User: The target is a HypC/HybG/HupF family hydrogenase formation chaperone from Clostridiaceae.

Target sequence: MCLAIPAKIINIDGDYAAVDIMGLESSVNIQLIEKVNVGDYILVHAGCGIQKIDINYFNYLQEVLKEAINSEDSYEG

Starting binder: ESVVMRLFKFLIRQILDGAMSAKEFKRRRKEFEDYAEELAEEEGDEAARDRALRMIDKFEELFDEAASGSSPFLAAA

In silico complex, binder last:
Amino acid sequence: MCLAIPAKIINIDGDYAAVDIMGLESSVNIQLIEKVNVGDYILVHAGCGIQKIDINYFNYLQEVLKEAINSEDSYEG
Amino acid sequence: ESVVMRLFKFLIRQILDGAMSAKEFKRRRKEFEDYAEELAEEEGDEAARDRALRMIDKFEELFDEAASGSSPFLAAA
Repeated sequence: MCLAIPAKIINIDGDYAAVDIMGLESSVNIQLIEKVNVGDYILVHAGCGIQKIDINYFNYLQEVLKEAINSEDSYEG
Repeated sequence: ESVVMRLFKFLIRQILDGAMSAKEFKRRRKEFEDYAEELAEEEGDEAARDRALRMIDKFEELFDEAASGSSPFLAAA
């Protein structure tokens, strides 16, 4: 069991795509996914895009990441 | 820009670059905390340090949830 990171494809160059992860731009291998386009949402694991996801699931996962960034929750002891 | 965003991008980069497990994250946790303190020291912002440390806690929780099979970020086979 590993964390898969939600990312948006912003450019495609051959076997690799540039993706955006909340402002972090990275290059990921997309050879495992067929028929991806710029603007598609994917899950990334170990430097590879492993599956395409819809915008609803992408938004859900992003909200979870935003909670980690904005740890304004009540005290945890 | 902010300490929290700089640490977030650093942590995501570590996850993307390699197979980061819950065990590996825990092993490297002190490294992440030291980096967060270094960033906060550069900014002169102790509140940002506390937020960054809480984000490290949240990431560890996410990794622990993935290891137990209860994380929304699980990469299903």

Expert: All structures and binding effects here are computed, not measured, and may be mistaken.

User: How would you describe the impact on binding of serine in place of the binder's Met5 and valine in place of Phe8?

Expert: Strongly negative, by prediction. In the starting binder, both first-helix residues rest against target Ile69, and Phe8 also reaches target Met22 and Leu65. The mutant cannot be placed reliably. Smaller side chains probably leave this hydrophobic patch uncovered, though their separate effects are unknown.

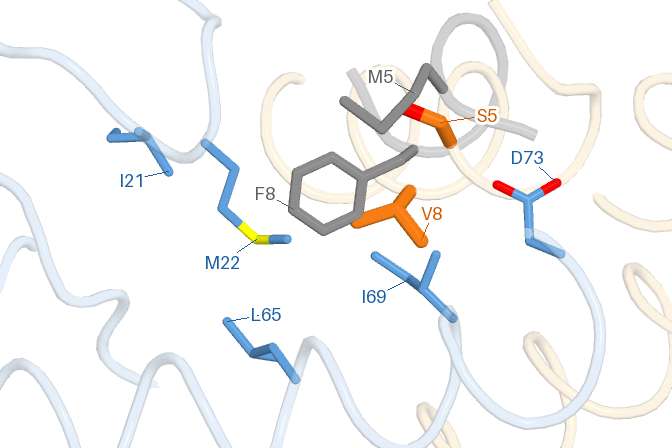
Valine in place of Phe8 and serine in place of Met5 near target Met22, Leu65 and Ile69, with old side chains gray, new ones orange and target residues blue. The close-ups each come from a single predicted structure, whose polar contacts are dashed; a bond that most other predictions lack is treated as absent in the text.

User: Do lysine in place of Arg13 and leucine in place of Phe63 leave affinity intact?

Expert: Yes, predicted affinity is about the same, and the starting design remains the incumbent. Position 13 trades a hydrogen bond to the backbone of target Glu25 for one to Ser26. Leucine keeps phenylalanine's contact with target Leu3, which binder Ala66 now also meets. Similar chemistry seems to suffice.

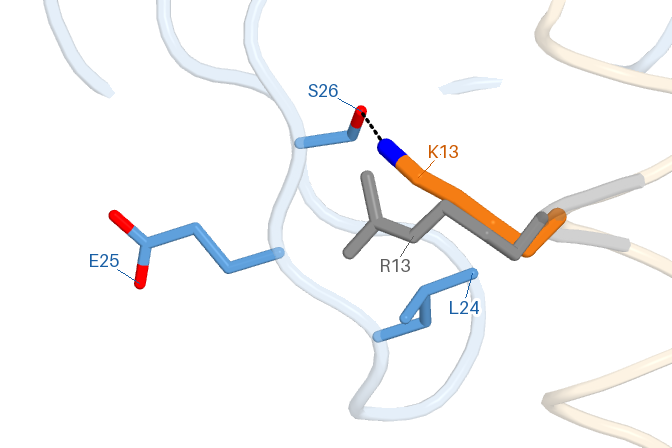
Lysine in place of Arg13, beside target Leu24, Glu25 and Ser26.

User: Does the binder bind better with isoleucine in place of Phe8 and lysine in place of Ile15?

Expert: No, it is predicted to be far worse, with no dependable binding arrangement. The aromatic ring at position 8 is lost, and a charge arrives where Ile15 lay against target Ile5. Either could disrupt the first helix's hydrophobic face.

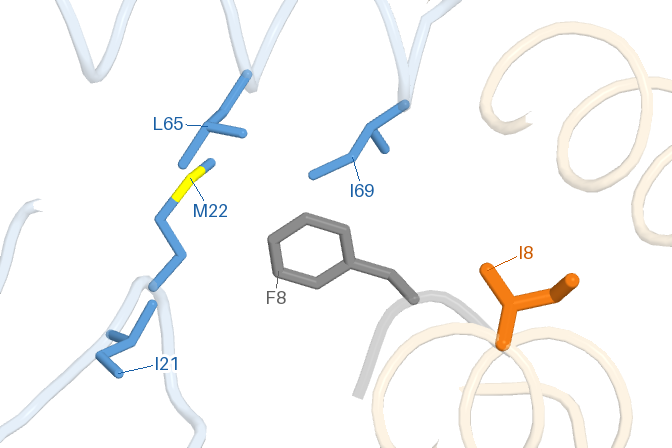
Isoleucine in place of Phe8, overlaid on the earlier pose near target Met22, Leu65 and Ile69.

User: What is the impact of leucine in place of Ile12 and serine in place of Ile15?

Expert: Negative, the predictions say. Position 12 keeps target Leu24 but shifts from target Ile21 to Ile5. Serine gives up position 15's packing against target Ile5 and only grazes Ala46. Lost hydrophobic bulk may matter, as may leucine's different branching.

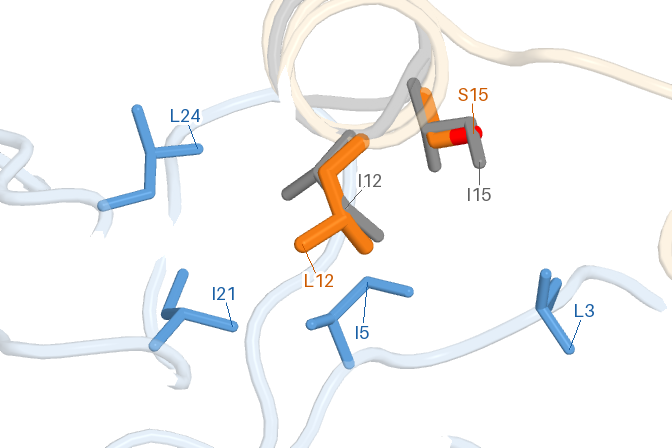
Leucine in place of Ile12 and serine in place of Ile15, with target Ile5, Ile21 and Leu24.

User: Is affinity preserved with isoleucine in place of Arg13 and valine in place of Pro72?

Expert: Yes, it is predicted to hold, and the incumbent stays. Isoleucine exchanges arginine's hydrogen bond for packing against target Leu24. In the binder's tail, valine retains the backbone hydrogen bond to target Tyr57 and contact with Tyr60, while swapping Val64 for Leu61. These look like even trades.

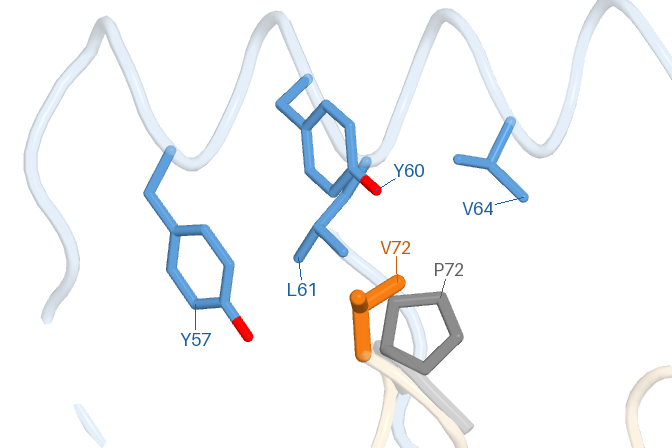
Valine in place of Pro72, with target Tyr57, Tyr60, Leu61 and Val64.

User: Is binding better with aspartate in place of Ser21 and phenylalanine in place of Ala76?

Expert: Yes, predicted binding improves, and this mutant becomes the incumbent. Aspartate brushes target Met1 and Cys2, where serine had no lasting contact. Position 76 moves from grazing target Gln51 to grazing Ile50. Such faint contacts do not explain the gain.

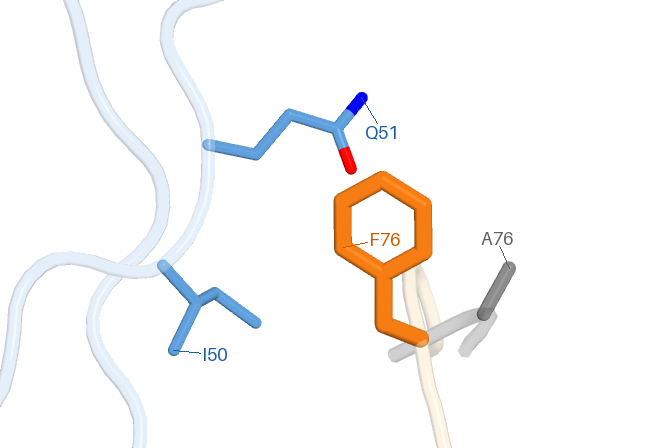
Phenylalanine in place of Ala76, near target Ile50 and Gln51.

User: How do histidine in place of Leu16 and isoleucine in place of Met55 affect binding?

Expert: Very negatively, by prediction, and no reliable pose emerges. Leu16 nestles against target Ile5, Ile21 and Val44, with a backbone hydrogen bond to Gly47. Polar histidine probably suits that greasy site poorly. In the binder's third helix, isoleucine may also lack methionine's reach toward target Ala68 and Ile69.

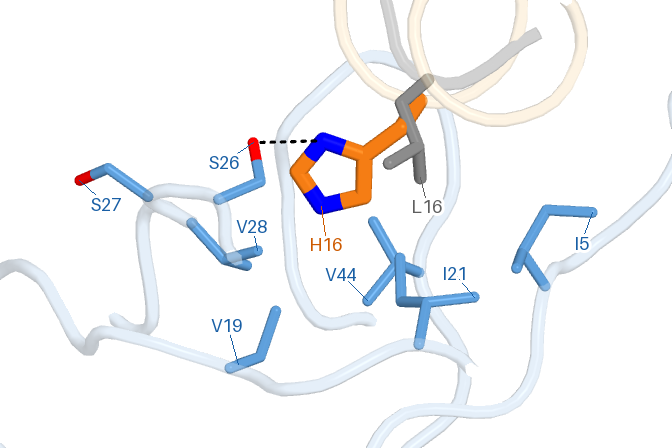
Histidine in place of Leu16, among target Ile5, Ile21 and Val44.

User: Do tryptophan in place of Phe63 and leucine in place of Ala75 leave affinity intact?

Expert: No, predicted affinity drops. Tryptophan still meets target Leu3 and adds a hydrogen bond to Met1's backbone. Leucine skims target Cys2, whereas alanine had no stable partner. The contacts leave the decline unexplained, though extra bulk might be awkward here.

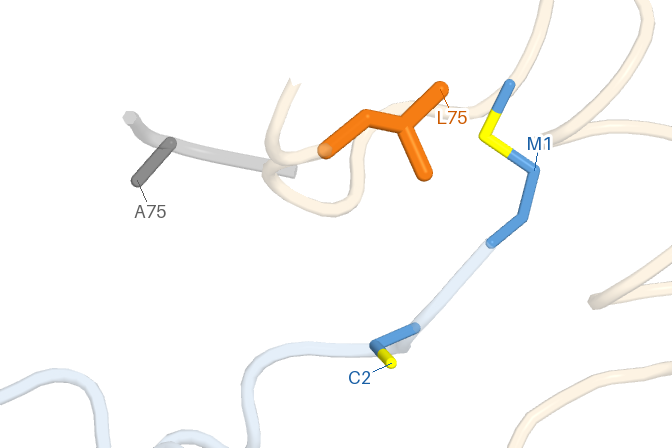
Leucine in place of Ala75 near target Met1 and Cys2, with the old binder overlaid on the new pose.

User: Does the binder do better with valine in place of Arg51 and tyrosine in place of Phe73?

Expert: No, modelled binding is worse. Phe73 sits among target Leu3, Pro6, Leu61, Val64 and Leu65, while tyrosine meets only Tyr60 and Val64, perhaps because its hydroxyl resists burial. Position 51 stays peripheral but could contribute, and binder Arg54 loses its hydrogen bond to target Ser71.

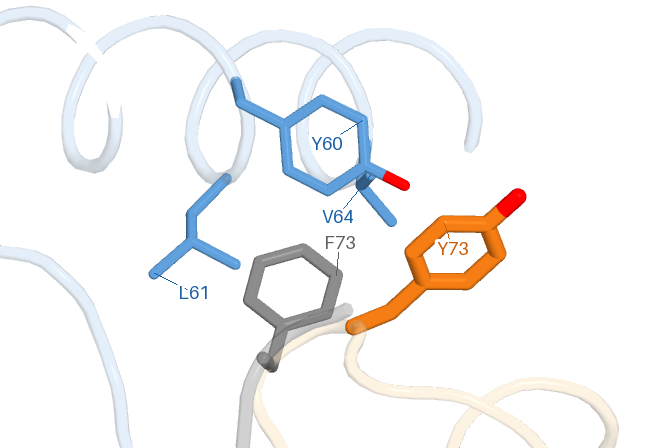
Tyrosine in place of Phe73 near target Tyr60, Leu61 and Val64, with the old binder overlaid on the new pose.

User: How would you describe the impact of tyrosine in place of Phe8 and threonine in place of Phe76?

Expert: Negative, as computed. Tyrosine bonds to the backbone of target Ile21 but leaves Leu65, and threonine grazes target Gln51 instead of Ile50. The third helix also loses contacts with target Ala68 and Ser71. The new hydrogen bond apparently cannot offset these changes.

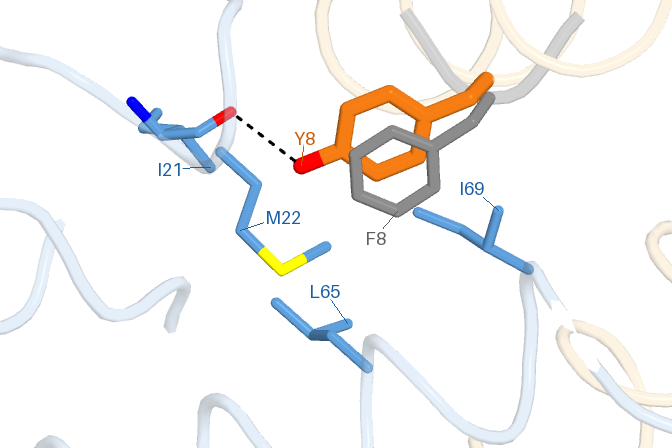
Tyrosine in place of Phe8, with target Ile21, Met22, Leu65 and Ile69.

User: Does affinity hold with leucine in place of Asp21 and isoleucine in place of Pro72?

Expert: No, it is predicted to fall. Leucine engages target Met1 and Cys2 more closely than aspartate, but position 72 lets go of target Tyr57 and Tyr60, and binder Arg54 loses its bond to target Ser71. Valine was tolerated at 72 earlier, so a strict need for proline seems unlikely.

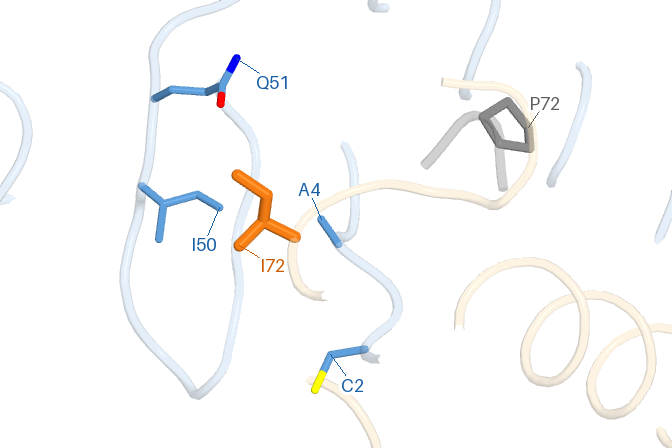
Isoleucine in place of Pro72, with target Cys2, Ala4, Ile50 and Gln51 and the old binder overlaid on the new pose.

User: Is binding better with leucine in place of Phe63 and alanine in place of Phe76?

Expert: No, it is expected to be worse. Leucine maintains contact with target Leu3, while alanine loses the light touch on target Ile50. Since an earlier mutant tolerated Leu63, suspicion falls on removing the ring at 76, although that change is not isolated.

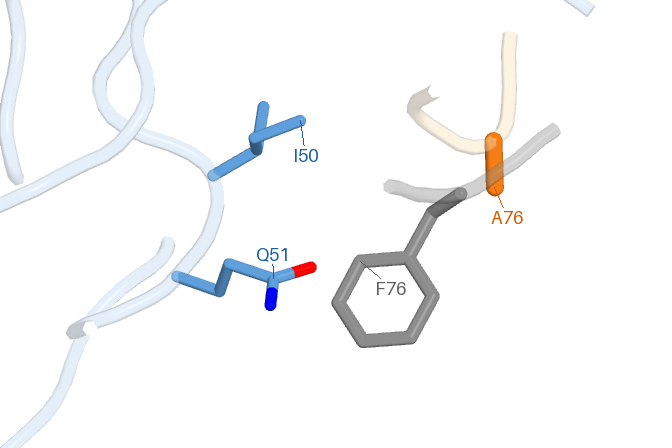
Alanine in place of Phe76, near target Ile50 and Gln51.

User: What is the effect of proline in place of Arg13 and glutamine in place of Arg54?

Expert: Negative, according to the predictions. Proline leans on target Leu24 but forfeits hydrogen bonds to Glu25 and Ser26, and glutamine only brushes target Ser71, which arginine bonded. Proline may also distort the first helix, consistent with binder Phe8 slipping off target Leu65.

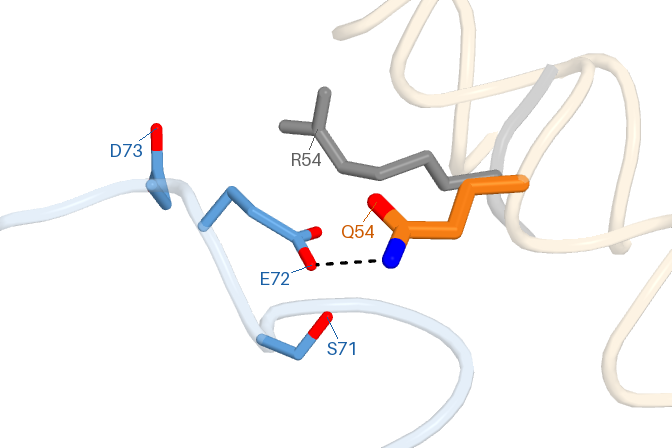
Glutamine in place of Arg54, near target Ser71, Glu72 and Asp73.

User: Do leucine in place of Phe73 and proline in place of Leu74 leave affinity intact?

Expert: Predicted affinity actually rises sharply, making this mutant the incumbent. Leucine retains target Leu3, Leu61 and Val64. Position 74, formerly loose, now packs against target Leu43 and Leu61 and makes a backbone hydrogen bond with Ala4. Binder Phe76 also reaches target Ala4, though binder Pro72 loses its bond to target Tyr57. Proline's rigidity and a smaller neighbor may together seat the tail along the target's edge.

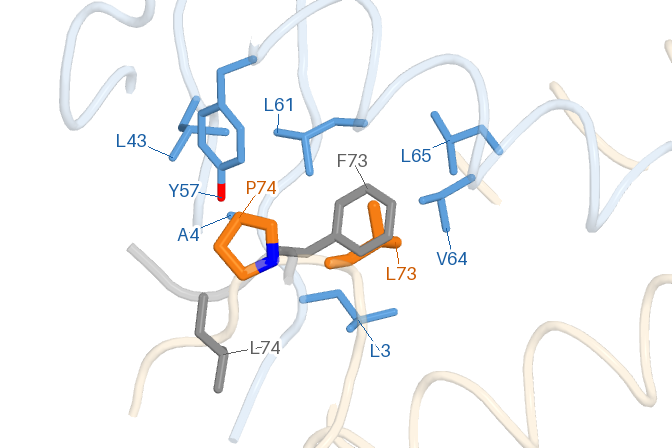
Leucine in place of Phe73 and proline in place of Leu74, with target Leu3, Ala4, Leu43, Leu61 and Val64.

User: Does the binder bind better with arginine in place of Met5 and phenylalanine in place of Met20?

Expert: No, far worse by prediction. Arginine replaces packing against target Ile69 with a hydrogen bond to Met22's backbone, and binder Phe8 loses target Leu65. Position 20 makes only glancing contacts either way. A disturbed hydrophobic patch is a plausible cause, though phenylalanine may share the blame.

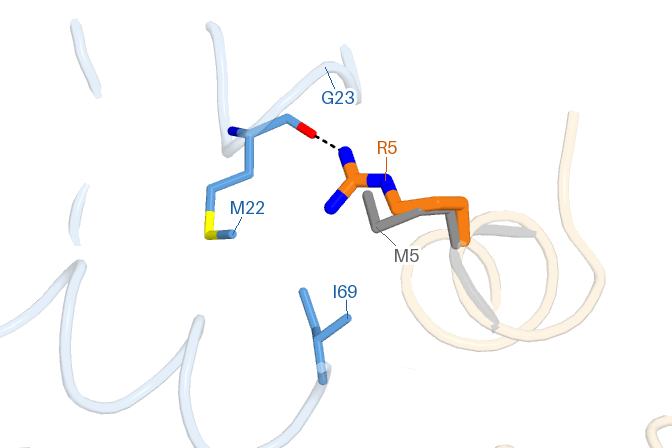
Arginine in place of Met5, with target Met22, Gly23 and Ile69.

User: What impact do histidine in place of Phe63 and phenylalanine in place of Ala66 have?

Expert: A strongly negative one is predicted. Histidine keeps target Leu3, and position 66 goes from light contact to packing against target Cys2 and Leu3, so the contacts do not account for it. Burying a polar ring or crowding the tail might.

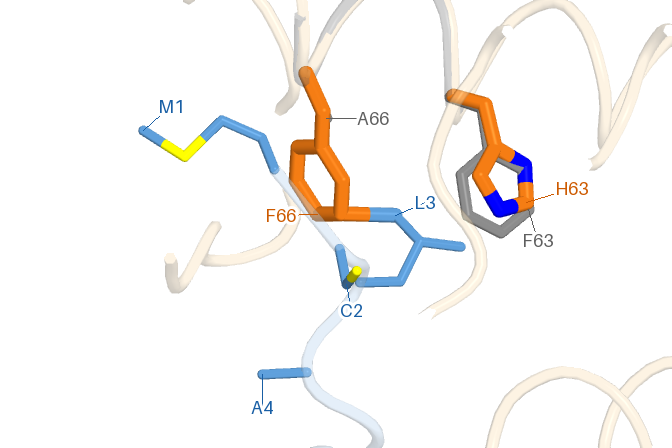
Phenylalanine in place of Ala66 and histidine in place of Phe63, beside target Met1, Cys2, Leu3 and Ala4.

User: Is affinity intact with alanine in place of both Pro74 and Phe76?

Expert: No, predicted affinity drops steeply. In the incumbent, Phe76 lies against target Ala4, Leu43, His45 and Ile50, with a backbone hydrogen bond to Cys2, while Pro74 covers target Leu43 and Leu61. Both alanines merely skim the surface, and the backbone bond with target Ala4 reverts to binder position 73. The tail seems to need one or both side chains to stay seated.

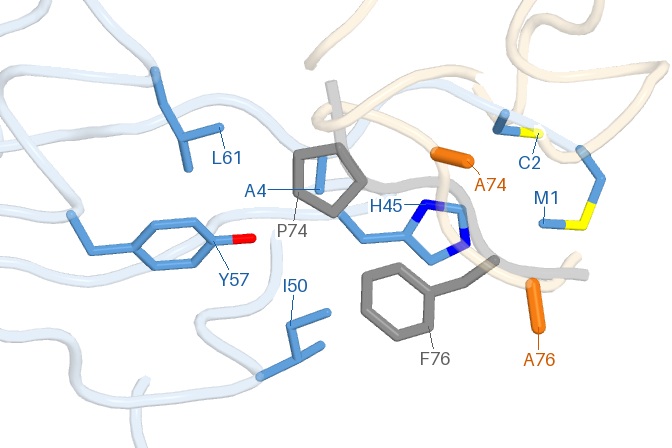
Alanine in place of Pro74 and Phe76, with target Cys2, Ala4, His45, Ile50 and Leu61.

User: Which design is best overall?

Expert: The incumbent carrying Asp21, Leu73, Pro74 and Phe76. It is predicted to bind far better than the start, with a confidently modelled interface.

Final sequence: ESVVMRLFKFLIRQILDGAMDAKEFKRRRKEFEDYAEELAEEEGDEAARDRALRMIDKFEELFDEAASGSSPLPAFA

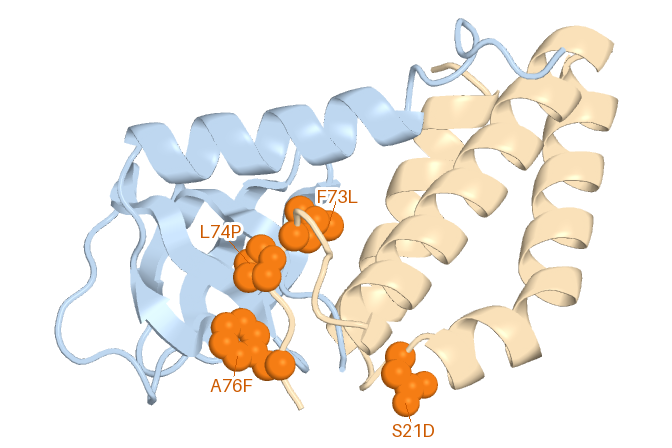
The final complex, with the target pale blue, the binder pale orange and side chains that differ from the start as orange spheres.

User: What does this target want from a binder?

Expert: The predictions favor a hydrophobic helical face and a closely fitted tail. On the binder's first helix, Met5 and Phe8 cover the target patch around Ile69, while Ile12, Ile15 and Leu16 cover the strand surface around target Ile5 and Ile21. On the third helix, Met55 meets target Ala68 and Ile69, and phenylalanine at 63, or possibly leucine, suits target Leu3.

In the tail, they favor leucine at 73, proline at 74 and phenylalanine at 76, combining nonpolar packing around target Leu43 and Leu61 with backbone hydrogen bonds to target Cys2 and Ala4. Binder position 13 appears more forgiving, accepting lysine or isoleucine.

They disfavor mutants with smaller or polar residues on the hydrophobic face, proline within the first helix, tyrosine at 8 or 73, or added bulk around 63 and 66. Because the mutations come in pairs, these single-position preferences remain inferences.